# A minibinder against a TetR family transcriptional regulator

The target is a TetR family transcriptional regulator from Gammaproteobacteria.

Target sequence: MGSAHKREKKPEAVRRALLDCAARIAIEHGLARVTVQAVADAADVTKGGLLHHFASKQALLDALFVDLADAYENEIEARMAGRRHATGVFTRAYVETVIADVAEPSSRPRAILAVLAIGDARMRALWAERFARMLGRHADTDDTLDLATLRFAADGYWLSELIGSDPRDPARVRDSLLQSIAVA

Starting binder: MFSLAFIELLEFLLPIAERNAADPDLSDEEKRKRSDKDLDKITDKFAKKLGIKPDDGKEYLIMMIFNLMDVYSKLYPVVMGDEDALKELNN

Every structure and binding effect described here comes from prediction rather than experiment.

## The binder's N-terminal region and helix 2

Step 1 makes the swap A5M in helix 1, which is computed to be neutral relative to the template, meaning the best design so far. Alanine already rests against target F152. Methionine also reaches target A148, but binder L50 and I52 lose their contacts with target T149, so gain and loss may cancel. The starting design remains the template.

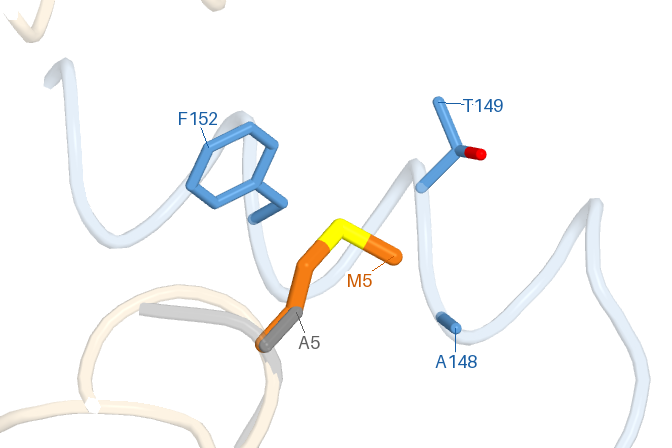
A5M beside target A148, T149 and F152, with the old side chain gray, the new one orange and target residues blue. Here and below, any dashes link polar atoms that lie close in one sampled model; the text counts only contacts that most of the models share.

Step 2, M1P/A5E/Y60A, is predicted to leave the complex about as stable as before. Proline keeps the backbone hydrogen bond to target Y94 while trading target W127 for V98 and W158. Glutamate still lies against target F152, and alanine gives up the tyrosine's hydrogen bond to target S180. These positions seem tolerant, although opposing effects could be hidden. None of the swaps is kept.

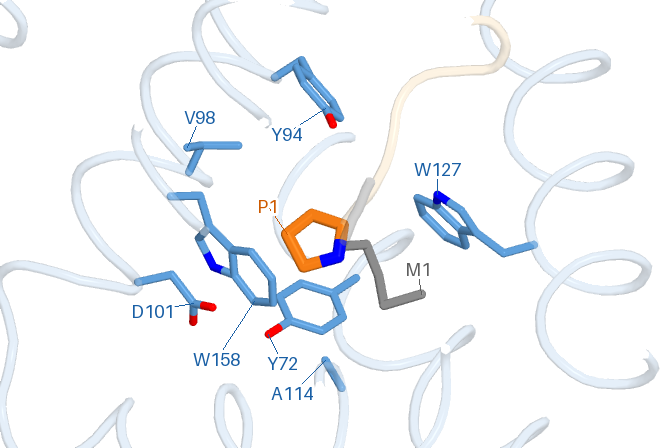
M1P among target Y72, Y94, V98, W127 and W158.

For K49A, in step 3, no real change in stability is predicted. Lysine and alanine both merely graze target L145 from helix 2, so there is probably little to lose. The template keeps K49.

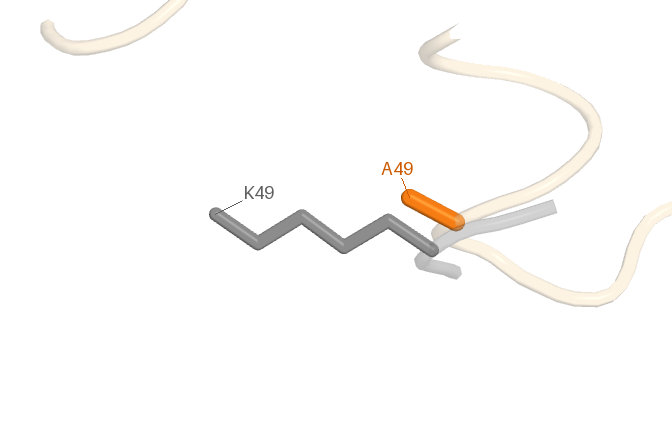
K49A, with no target residue near enough to be drawn.

## Helix 3 and the contacts of helices 1 and 4

Step 4 combines V71A/Y72M/V79L in helix 3 and is predicted to stabilize the complex greatly. Binder V71 touches target L159, S160 and I163, whereas alanine retains only I163. Binder Y72 has no lasting target contact, while methionine brushes target I118 and L159. At position 79, valine hardly reaches the target, but the longer leucine settles against its L116 and G119.

Redistributing hydrophobic bulk may seat the helix better, though no single swap can take the credit. All three enter the template.

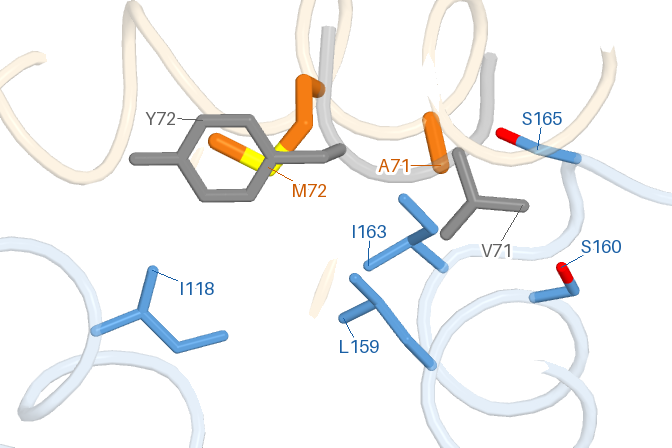
V71A and Y72M near target I118, L159, S160 and I163.

Step 5, L14I in helix 1, is computed to be unfavorable and is dropped. Both isomers lie against target R124, so the local contacts do not explain the result. Isoleucine branches closer to the backbone, which may suit this helix less well.

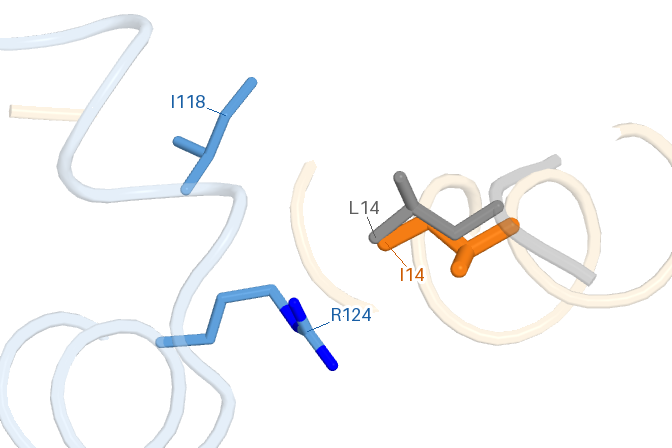
L14I beside target I118 and R124.

In step 6, E83L in helix 4 is predicted to destabilize the complex. Glutamate forms a hydrogen bond with target H29 and a salt bridge with target R33. Leucine still touches that histidine but can make neither polar interaction, which is the likely cost. E83 stays.

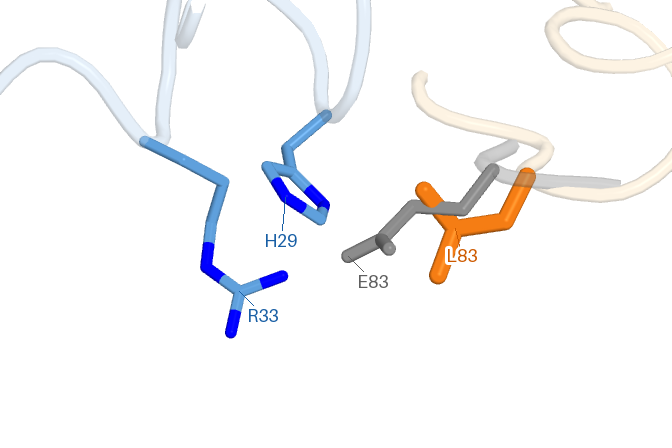
E83L with target H29 and R33.

Step 7 puts L9Y into helix 1, a swap computed to be unfavorable. Either side chain meets target F152, and contacts elsewhere are both gained and lost, leaving no clear cause. The larger, more polar tyrosine may simply fit less well, and the template retains leucine.

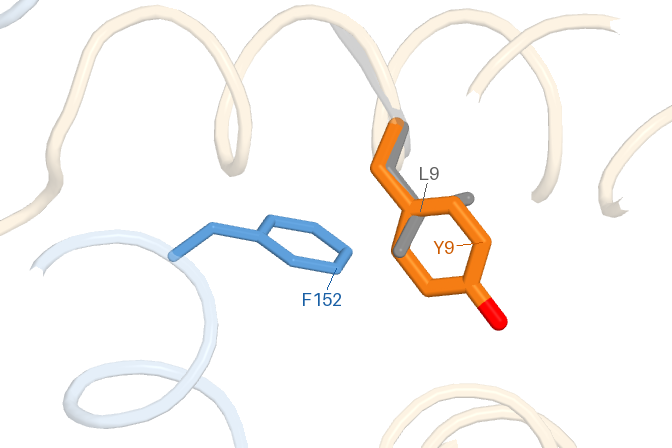
L9Y next to target F152.

## The surface around target V115 and L116

A large destabilization of the complex is predicted for L75P in step 8. From helix 3, leucine covers target V115, I118 and I163, while proline reaches only I163. Proline also lacks the backbone NH needed for helical hydrogen bonding, so the swap probably distorts the helix as well as shrinking its hydrophobic contact. It is discarded.

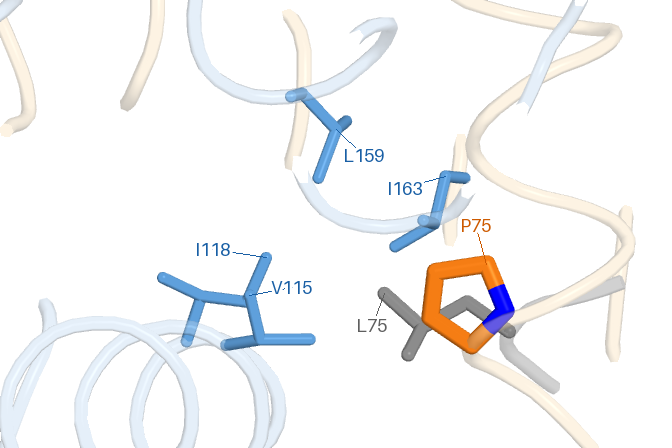
L75P among target V115, I118, L159 and I163.

Step 9, L79D, is computed to be unfavorable. Leucine sits against target L116 and G119, which aspartate only skims. A short, charged side chain is costly to strip of water beside a nonpolar surface. As in step 4, the position appears to suit a hydrophobic residue with enough reach, and L79 remains.

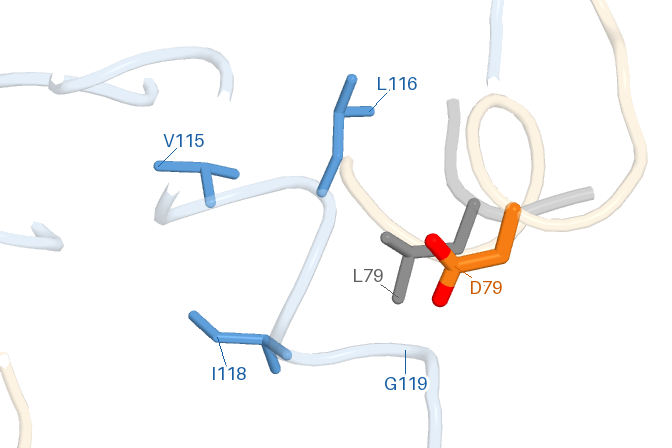
L79D beside target V115, L116, I118 and G119.

With L86A in helix 4, step 10 is predicted to destabilize the complex. Leucine leans on target E28 and H29, whereas alanine makes only a glancing contact with target I27. Even polar residues offer surface to pack against, and alanine seems too short to use it. The template is unchanged.

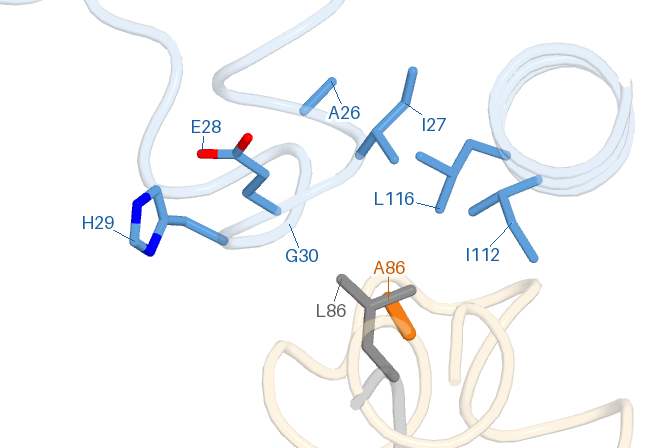
L86A near target I27, E28, H29 and L116.

## The target's R168 loop and the binder's N-terminus

Step 11 introduces M63Y in helix 3 and is computed to be favorable. Methionine lies against target R168. Tyrosine instead rests on target P167 and forms a hydrogen bond to the backbone of target R168. An aromatic ring often pairs well with proline, and loops leave backbone groups available for bonding, which may explain the gain. Y63 joins the template.

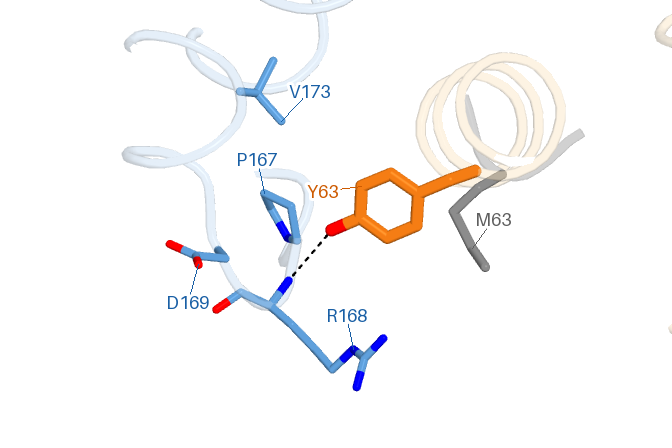
M63Y with target P167, R168, D169 and V173.

Step 12, F2V/Y60V/L89S, is predicted to destabilize the complex severely. In the N-terminal loop, phenylalanine nestles among target I118, W127, D155 and W158. Valine packs against only the last two, though it forms a backbone hydrogen bond to W127. Binder position 60 loses contacts that were already faint. In helix 4, leucine touches target I112 and I163 and makes a backbone hydrogen bond to target R108, all lost with serine.

Reduced packing at positions 2 and 89 is a plausible cause, but the effects cannot be separated. The set is dropped.

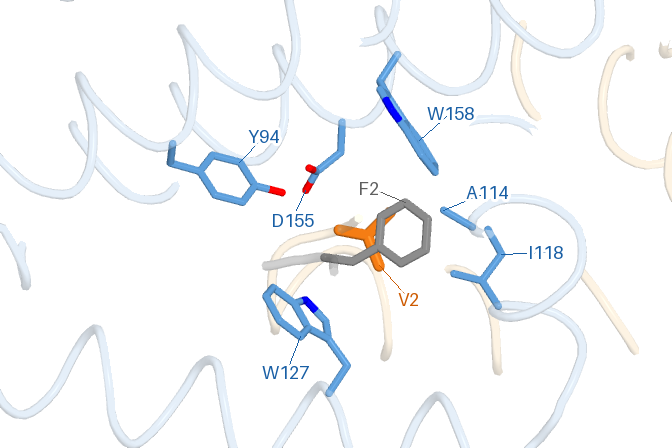
F2V among target I118, W127, D155 and W158.

In step 13, L4E at the start of helix 1 is computed to be unfavorable. Leucine spans target A128, F131 and A132, and glutamate keeps only F131. These nonpolar side chains offer no partner for a carboxylate, which probably accounts for the penalty. L4 is retained.

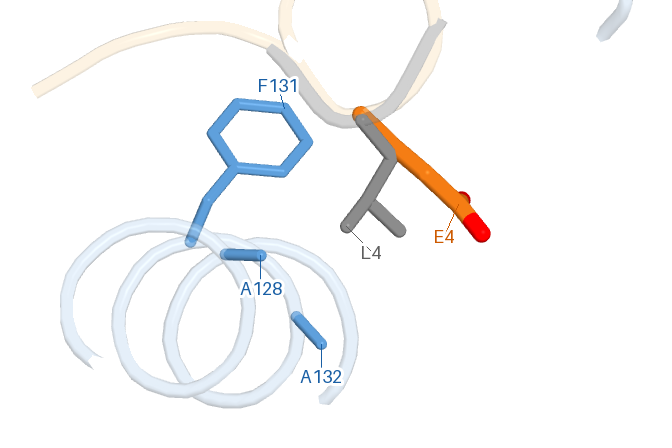
L4E beside target A128, F131 and A132.

## Along binder helices 2 to 4

Step 14 makes the swaps F46D/G51I/K74L, together computed to be strongly unfavorable. In helix 2, aspartate loses the phenylalanine's contact with target F152. In the following loop, glycine grazes target L145 and isoleucine grazes target F152. In helix 3, leucine engages target I163 less than lysine does. Lost aromatic packing, a strained loop without glycine, or the looser contact at position 74 could each contribute. None is carried forward.

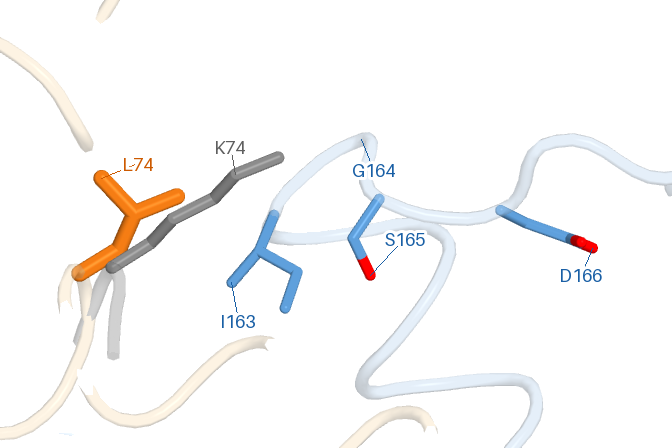
K74L near target I163, G164, S165 and D166.

Step 15, L50M/V78A/L89P, is predicted to destabilize the complex greatly. The variant cannot be placed reliably on the target, so its contacts are unknown. In the template, L50 meets target A148 and F152, V78 brushes target L116, and L89 engages target R108, I112 and I163. Proline might disrupt helix 4, but that is conjecture with three swaps at once. The template stands.

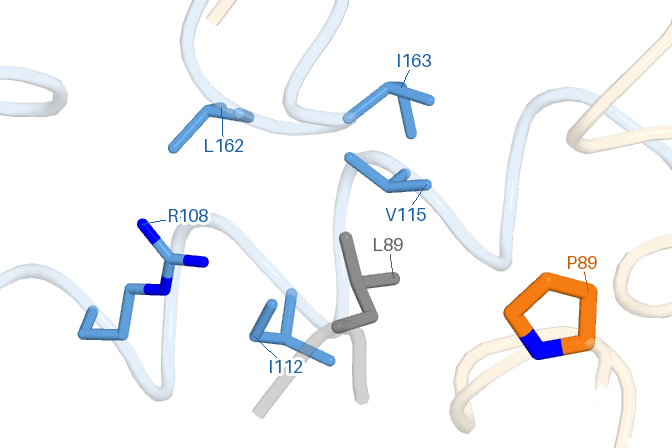
L89P, with the variant laid onto the template's pose, near target R108, I112 and I163.

S73N in helix 3, the swap in step 16, is predicted to stabilize the complex. Neither side chain has a lasting target contact, so any effect is presumably indirect. Elsewhere, binder K58 gains a salt bridge to target D146, and binder S3 and Y60 pick up target R151 and S176, respectively. Binder F6 loses target G156, and binder Y63 loses its hydrogen bond to target R168. These shifts do not establish a cause. N73 enters the template.

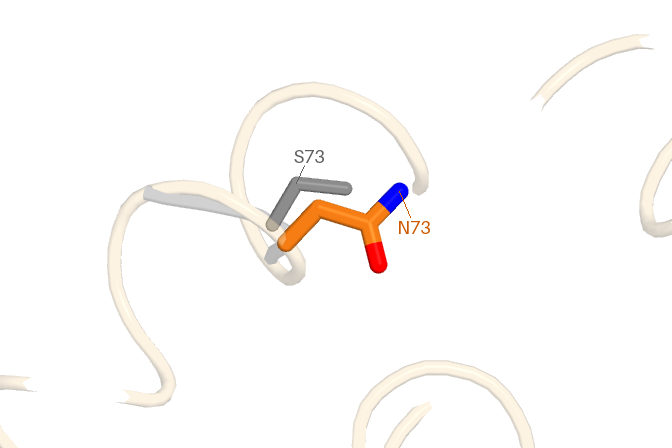
S73N, with no target residue within drawing distance.

Step 17, F66H in helix 3, is computed to make little difference. Phenylalanine lies against target R168, while histidine has no steady partner. Binder Y63 and N67 gain hydrogen bonds to target D166 and S160, respectively, perhaps offsetting this and other losses. The template keeps F66.

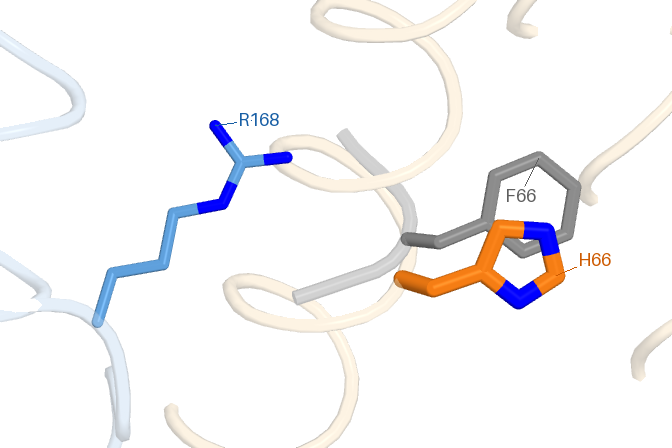
F66H beside target R168.

## The whole interface

The best design carries M63Y/V71A/Y72M/S73N/V79L. It is predicted to form a far more stable complex than the starting binder, with a confidently modelled interface.

Final binder: MFSLAFIELLEFLLPIAERNAADPDLSDEEKRKRSDKDLDKITDKFAKKLGIKPDDGKEYLIYMIFNLMDAMNKLYPVLMGDEDALKELNN

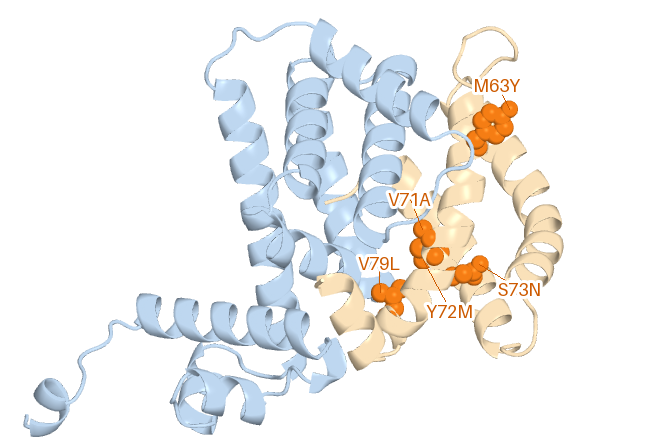
The final complex, with the target pale blue, the binder pale orange and side chains that differ from the start as orange spheres.

The predictions favor broad hydrophobic contact: binder L4 on target A128, F131 and A132, L75 on target V115 and I163, L79 on target L116 and G119, and L86 on target H29. Binder F2, F46 and L89 also look worth keeping, as does the pairing of small A71 with flexible M72, though that evidence comes only from combined swaps.

Among polar side chains, the predictions favor glutamate at 83, facing target H29 and R33, along with tyrosine at 63 and asparagine at 73, whose structural roles are less certain. They argue against negative charge at 4 or 79, proline at 75, and trimming 86 to alanine. Leucine is also preferred to tyrosine at 9 and to isoleucine at 14, even though each replacement touches the same target residue.